# Editing a nanobody against an Anderseniella monooxygenase

The target is an antibiotic biosynthesis monooxygenase from an unclassified Anderseniella.

Target sequence: MFVVTAEFRLKPDMLNAFMPLMLIQAEKSLSNEPGCLVFDVCIEHDDSEDVVFLYEVYQDEAAFALHMETPHYLAFSETTSELVAAKSVRRYDRILPQTGPLQ

Starting nanobody, numbered sequentially along the chain: DVQLVESGGGLVQAGGSLGLSCAASGTISSISAMGWYRQAPGKQREMVATSVSSRYTWYADSAKGRFTISRDNAKNTVYLQMNSLKPEDTAVYYCNYLPYPDLGTLEDYWGQGTQVTVSS

A model of the two together, with the target as the first chain:
Amino acid sequence: MFVVTAEFRLKPDMLNAFMPLMLIQAEKSLSNEPGCLVFDVCIEHDDSEDVVFLYEVYQDEAAFALHMETPHYLAFSETTSELVAAKSVRRYDRILPQTGPLQ
Amino acid sequence: DVQLVESGGGLVQAGGSLGLSCAASGTISSISAMGWYRQAPGKQREMVATSVSSRYTWYADSAKGRFTISRDNAKNTVYLQMNSLKPEDTAVYYCNYLPYPDLGTLEDYWGQGTQVTVSS
């Protein structure tokens, strides 16, 4: 399994503009991408509401490459670019569990 | 085209309640956001509450604990129950529908708005 984490540091007061777009993107990825197995959207528990964290699991690296080519990913990326101050993305190979999403 | 029609606005005293509704005509995407925005005089339009695919809701801090969004996909209708209203809730309330297309650009739809006035 191929794991991707993303962290969006939003510009001030952009969370309410960002979250509807983020939630639709998550739903589109889970519904329209067979290779997208997990797409969790999180905000920090004890911090400001201007940081959004994603935990994503893909069948393999090729499935993530396909995700980045989808119209809904491209629309999300373009539309939210003005709301985001900084974005970081990290990629991992999942060692445990070795197979499938958690049940 | 999608057409949105809001209803339920009016004049209410502080501490009171109002229910807004918004019916959409036309074809509604199964994966979409429907929600409520508001604009007070001299201010920018701001999100109040949004419902994504009837499974997820998101509220502005000013609405949390006082307002409840609900959605009936069979009727293509979104509702906003507003309780414990304050004078600062006075605004035109707009319904929004965002189908989030599979295209490279977003196109959303807006109602004409309904006035909510909260007197002290």

All structures and binding outcomes here are computed predictions, with no measurements behind them.

## CDR1 and CDR3

The binder's Ile31, in CDR1, rests against Glu27 and Lys28 on a target helix. How does editing isoleucine 31 to histidine rate for binding?

Result: Neutral, the prediction says. His31 hydrogen-bonds to Glu27 but leaves Lys28, while the binder's Pro101 and Leu106 pick up the target's His72 and Ala75. Gains and losses may cancel. The starting design remains the parent sequence, the best so far and the basis for the next mutant.

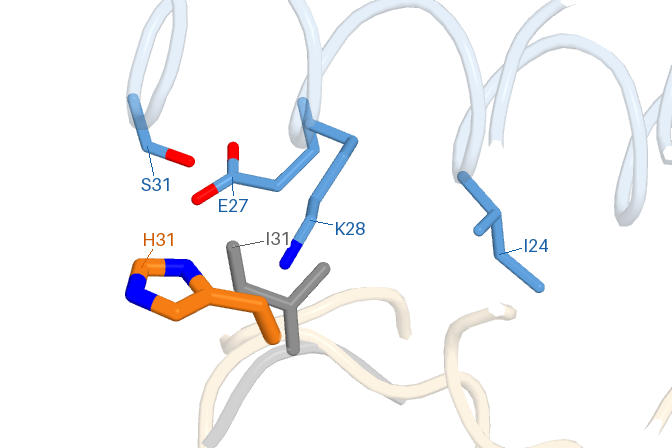
Isoleucine 31 (gray) to histidine (orange), with the target's Ile24, Glu27, Lys28 and Ser31 in blue. Dashes in these pictures mark polar contacts in a single prediction; the text counts only contacts that most of the models share.

In CDR3, Leu106 leans on the target's Thr79. Does changing leucine 106 to proline hurt binding?

Result: No, predicted binding is essentially unchanged. Proline only grazes Thr79, suggesting that this contact contributes little. The edit is not kept.

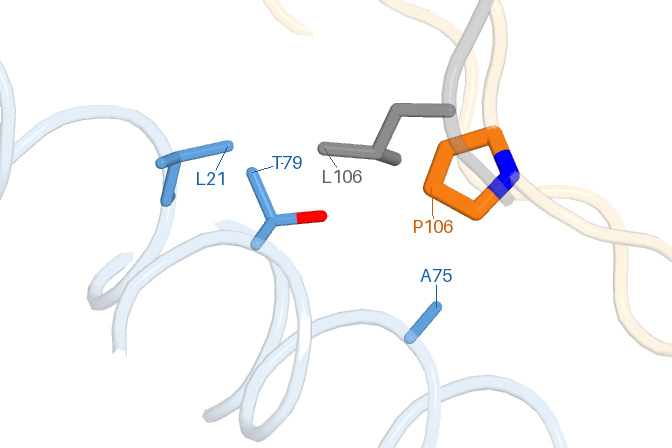
Leucine 106 to proline, with the target's Leu21, Ala75 and Thr79.

Tyr100 of CDR3 lies against the target's Leu21, Ile24, His72, Ala75 and Phe76, and hydrogen-bonds to the backbone of His72 and Phe76. Does tyrosine 100 to phenylalanine send binding up, down or leave it flat?

Result: Flat, as modelled. Without the hydroxyl, the hydrogen bonds disappear and the ring settles against Ile24, Lys28 and His72. Those bonds may barely repay the cost of taking a polar group out of water. The parent sequence keeps tyrosine.

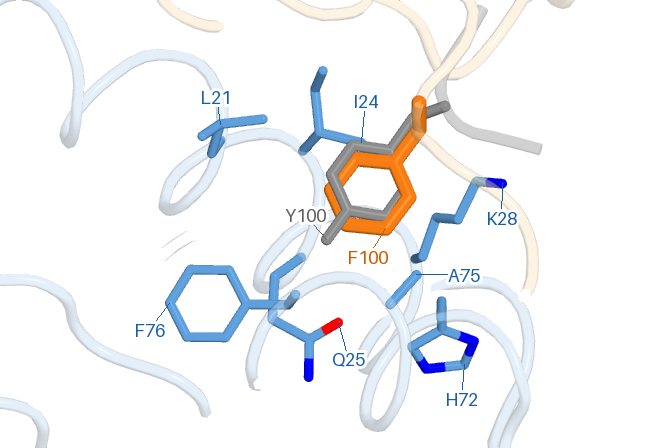
Tyrosine 100 to phenylalanine, with target residues including Leu21, Ile24, Lys28, His72 and Phe76.

Gly104, also in CDR3, just brushes the target's Ala75 and Glu78. Does glycine 104 to asparagine disrupt the association?

Result: No, association is predicted to be unaffected. Asparagine finds no lasting partner on the target and probably stays in water. This mutant is set aside.

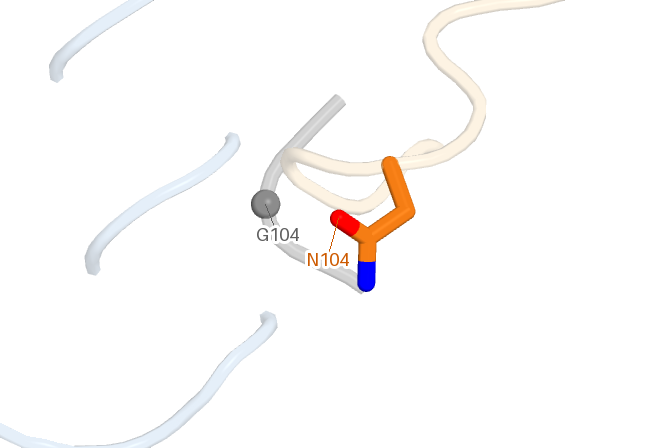
Glycine 104 to asparagine, with the old binder laid onto the new pose and no target residue near enough to draw.

How would binding shift if the same lightly touching residue took a large ring, glycine 104 to tyrosine?

Result: It is not expected to shift. Tyrosine reaches the target's Pro71 and Leu74, but contact at the exposed rim seems to be worth little. Glycine stays.

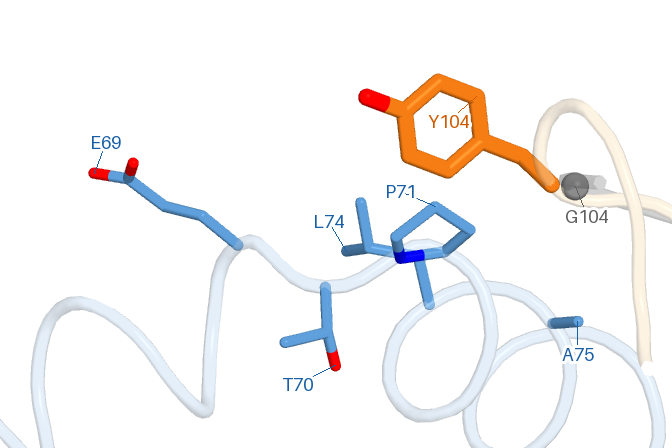
Glycine 104 to tyrosine, with the target's Glu69, Thr70, Pro71, Leu74 and Ala75.

Back in CDR1, Ile31 sits against the target's Glu27 and Lys28. Could isoleucine 31 to valine boost affinity?

Result: No, computed binding stays level. Valine is one carbon smaller and keeps both contacts, so that carbon appears dispensable. The parent sequence is still the starting design.

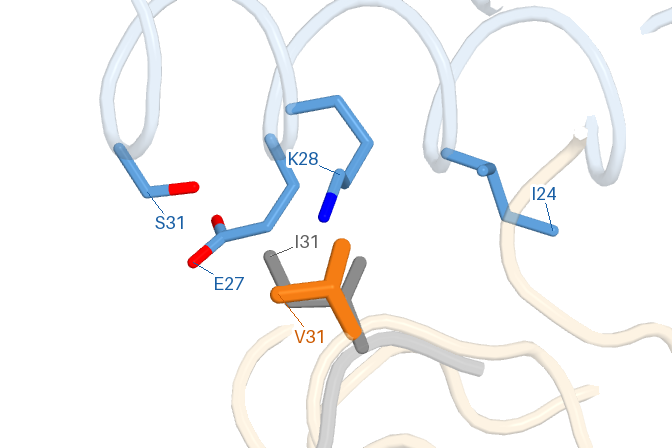
Isoleucine 31 to valine, with the target's Ile24, Glu27, Lys28 and Ser31.

## CDR3 along the target's helices

The binder's Tyr100 spans the target's Leu21, Ile24, His72, Ala75 and Phe76, with hydrogen bonds to the backbone. How does tyrosine 100 to isoleucine rate?

Result: Beneficial, by prediction, and this mutant becomes the parent sequence. Ile100 gives up those contacts and rests on the target's Lys28, while Tyr56 in CDR2 gains contact with the target's Leu23. The contacts alone do not explain the gain. Since phenylalanine makes no difference, replacing the ring with a smaller, branched side chain may be what lets the binder settle better.

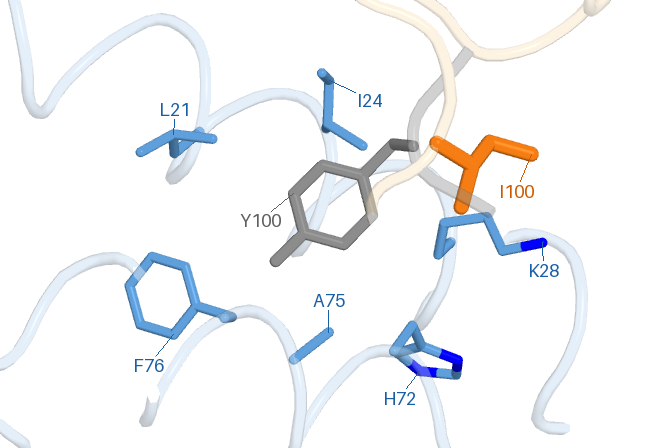
Tyrosine 100 to isoleucine, with the target's Leu21, Ile24, Lys28, His72, Ala75 and Phe76.

Next door, the binder's Pro99 makes only glancing contact with the target's Ile24. Does proline 99 to alanine hurt binding?

Result: No, it helps predicted binding, and alanine joins the parent sequence. Ala99 is just as marginal a contact, but its surroundings change. Ile100 trades side-chain packing on the target's Lys28 for a backbone hydrogen bond to it, and now meets His72. The framework's Met47 reaches the target's Pro20, while the binder's Leu103 leaves the target's Leu74. Proline restricts the backbone and has no amide hydrogen, so a small, less constrained residue may let the loop sit better.

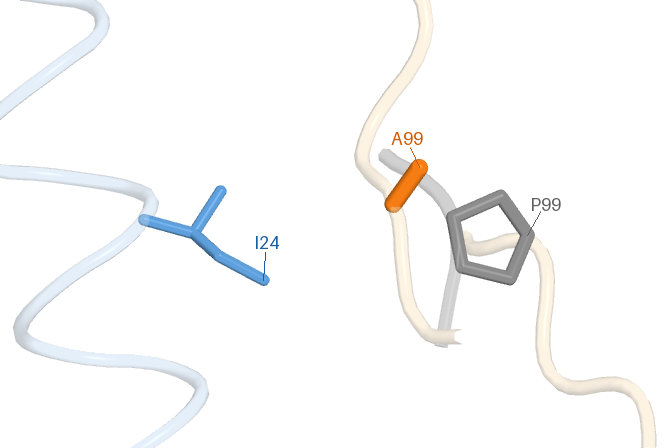
Proline 99 to alanine, with the target's Ile24.

In this parent sequence, Leu106 touches the target's Leu21 as well as Thr79. With leucine 106 to glutamate, is binding up, down or flat?

Result: Down, in the prediction, so leucine stays. Glutamate scarcely reaches either residue. Nonpolar proline is tolerated here in the starting design, so the trouble may be a charge beside a greasy patch, or the loss of the newer Leu21 contact.

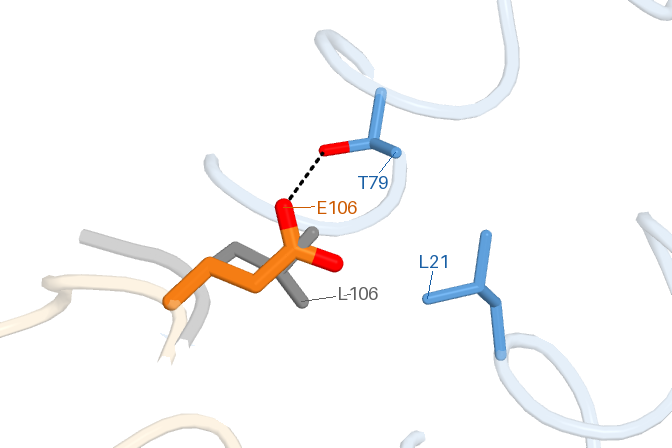
Leucine 106 to glutamate, with the target's Leu21 and Thr79.

The binder's Ala99 only skims the target's Ile24. Does alanine 99 to leucine disrupt the association?

Result: Yes, the modelled association weakens, and alanine is retained. Leucine gets no better hold on Ile24, and the contacts show no cause for the decline. With alanine ahead of both proline and leucine, the loop probably favors a small side chain here.

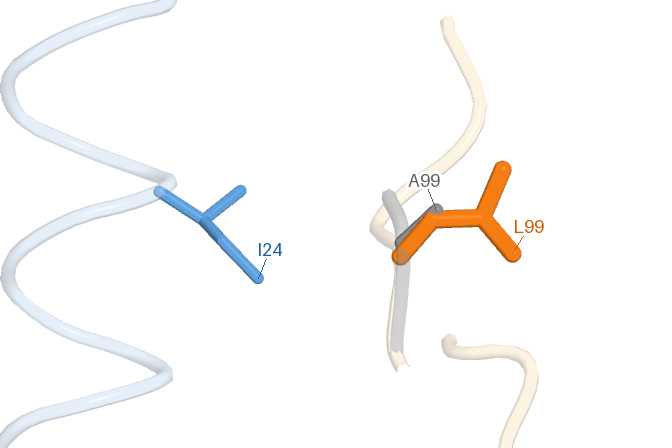
Alanine 99 to leucine, with the target's Ile24.

## The helix carrying the target's Ile24 and Lys28

The binder's Ile31 lies against an oppositely charged target pair, Glu27 and Lys28. How would binding shift with isoleucine 31 to aspartate?

Result: No real shift is predicted. Asp31 forms a salt bridge with Lys28, and the binder's Ser53 hydrogen-bonds to Glu27, but its Arg55 no longer packs against that glutamate. Attraction to the lysine may be offset by the nearby negative charge and by lost hydration. Isoleucine stays.

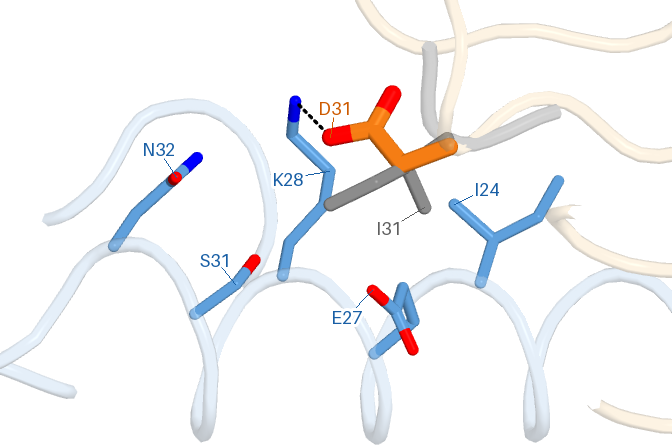
Isoleucine 31 to aspartate, with the target's Ile24, Glu27, Lys28, Ser31 and Asn32.

Ala33 of CDR1 sits directly against the target's Ile24. Could alanine 33 to tryptophan boost affinity?

Result: No, it reduces predicted binding sharply and is discarded. Tryptophan touches both Pro20 and Ile24, but the binder's Met47 loses Pro20 and its Arg55 loses packing on Glu27. The bulky ring probably props apart surfaces that fit closely around a methyl group.

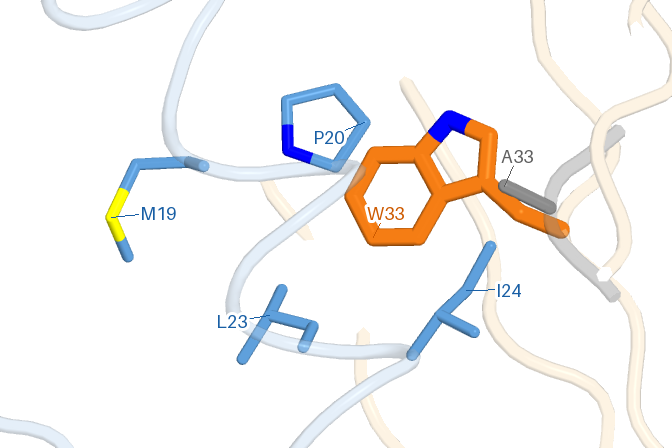
Alanine 33 to tryptophan, with the target's Met19, Pro20, Leu23 and Ile24.

At the base of CDR3, Leu98 nestles against the target's Leu21 and Ile24. How does leucine 98 to phenylalanine rate?

Result: Harmful, according to the prediction, and it is not kept. Phenylalanine holds Leu21 but loses Ile24, and the binder's Met47 comes away from Pro20. The binder's Asp102 gains a hydrogen bond to the target's Asn32, while its Asp61 nears the like-charged Glu49. A flat, rigid ring seems to fit this spot less well than leucine's branched tip.

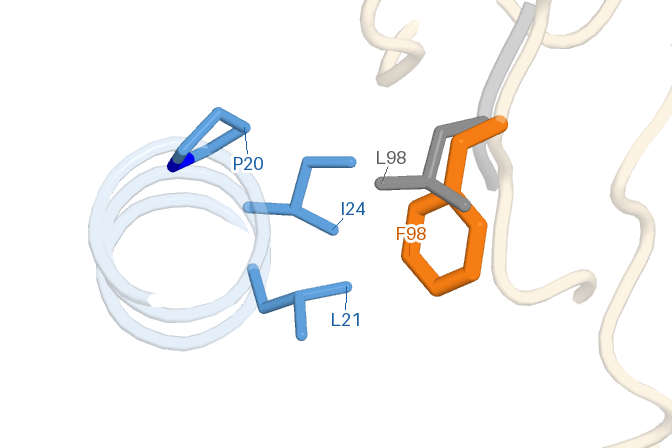
Leucine 98 to phenylalanine, with the target's Pro20, Leu21 and Ile24.

Does a small polar residue facing the target's Leu21 and Ile24, leucine 98 to serine, hurt binding?

Result: Yes, it hurts computed binding, so Leu98 remains. Serine loses Leu21 and hardly reaches Ile24, and the binder's Met47 again parts from Pro20. Together, these two mutants suggest that the site needs both hydrophobic bulk and a matching shape.

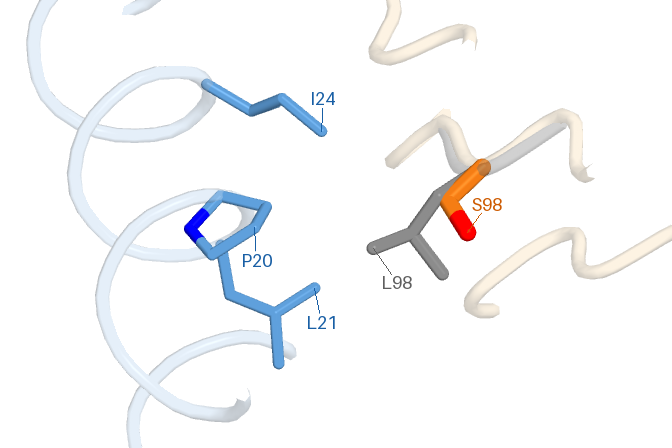
Leucine 98 to serine, with the target's Pro20, Leu21 and Ile24.

## CDR2 and the middle of CDR3

Tyr56 of CDR2 rests on the target's Leu23. Does tyrosine 56 to lysine leave binding up, down or flat?

Result: Flat, as computed, and tyrosine stays. Lysine makes no stable target contact. The binder's Arg55 loses its packing and salt bridge with Glu27, and its Val52 leaves Ile24, but its Ser54 now hydrogen-bonds to Glu27 through both backbone and side chain. One way of holding that glutamate can apparently substitute for another.

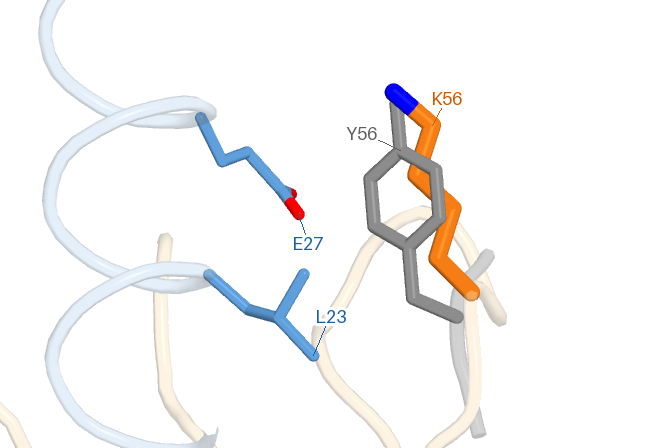
Tyrosine 56 to lysine, with the target's Leu23 and Glu27.

Trp58 of CDR2 covers the target's Leu15, Met19 and Ile43 and hydrogen-bonds to Asn16. Does tryptophan 58 to phenylalanine disrupt the association?

Result: Yes, association is predicted to weaken, so tryptophan is retained. Phenylalanine touches all four residues but has no ring NH to donate to Asn16, and the binder's Met47 loses Pro20. The missing bond, the smaller ring or both could be responsible.

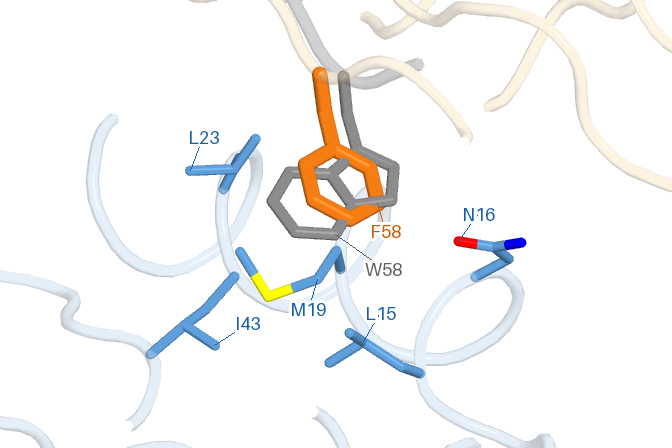
Tryptophan 58 to phenylalanine, with the target's Leu15, Asn16, Met19, Leu23 and Ile43.

In the parent sequence, Ser54 of CDR2 has no regular partner on the target. How would binding shift with serine 54 to glycine?

Result: It would not shift, in the prediction. Glycine also stays clear of the target, and its added flexibility seems unimportant here. The edit is not carried forward.

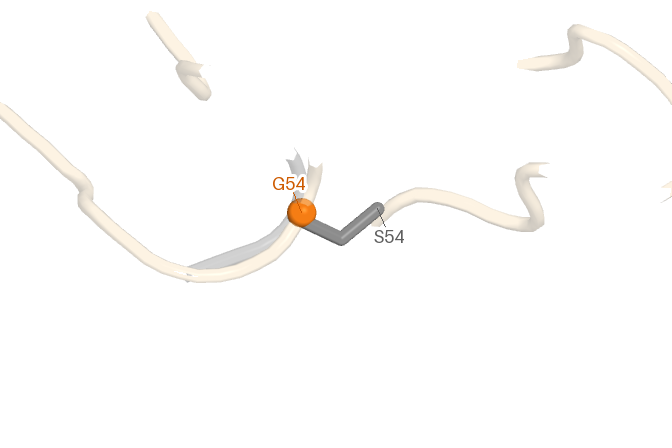
Serine 54 to glycine, with no target residue near enough to draw.

Pro101 in CDR3 lightly brushes the target's Lys28 and Pro71. Could proline 101 to glycine boost affinity?

Result: Yes, it boosts predicted binding and enters the parent sequence. Glycine only grazes Lys28, and the binder's Asp61 comes close to the target's like-charged Glu49, so the contacts do not account for the gain. A freer backbone may help the neighboring Ile100 sit comfortably.

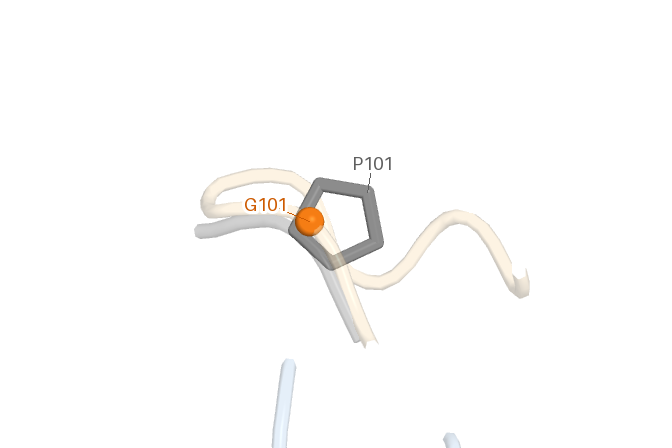
Proline 101 to glycine, with no target residue near enough to draw.

## The whole interface

The best design carries three CDR3 edits: proline 99 to alanine, tyrosine 100 to isoleucine and proline 101 to glycine. It is predicted to bind far better than the starting design, and its interface is modelled with confidence.

Final sequence: DVQLVESGGGLVQAGGSLGLSCAASGTISSISAMGWYRQAPGKQREMVATSVSSRYTWYADSAKGRFTISRDNAKNTVYLQMNSLKPEDTAVYYCNYLAIGDLGTLEDYWGQGTQVTVSS

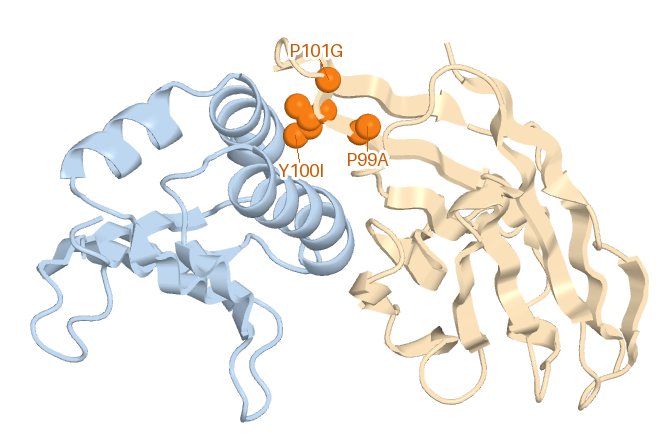
The final complex, with the target pale blue, the binder pale orange and the side chains that differ from the start as orange spheres.

The predictions favor a close hydrophobic fit along the target helix bearing Pro20, Leu21, Leu23 and Ile24. On the binder, that means a small Ala33, an aliphatic Leu98, and Trp58 to cover the target's Leu15, Met19 and Ile43 while hydrogen-bonding to Asn16. The binder's Met47, Thr50 and Val52 complete this surface, though none is tested by an edit.

In CDR3, the predictions favor a small residue at 99, isoleucine over an aromatic ring at 100, and glycine over proline at 101. In the final model, Ile100 meets the target's Ile24, His72 and Ala75, and its backbone hydrogen-bonds to Lys28. The binder's Arg55 and Tyr56 hold the target's Glu27, although other polar partners seem able to stand in. Binder positions 31, 54, 56 and 104 tolerate the replacements tried, and their new contacts bring no predicted gain.

The changes to avoid, by these predictions, are a bulky ring at binder position 33 above all, then phenylalanine or serine at 98, a larger side chain at 99, the smaller phenylalanine ring at 58 and a negative charge at 106.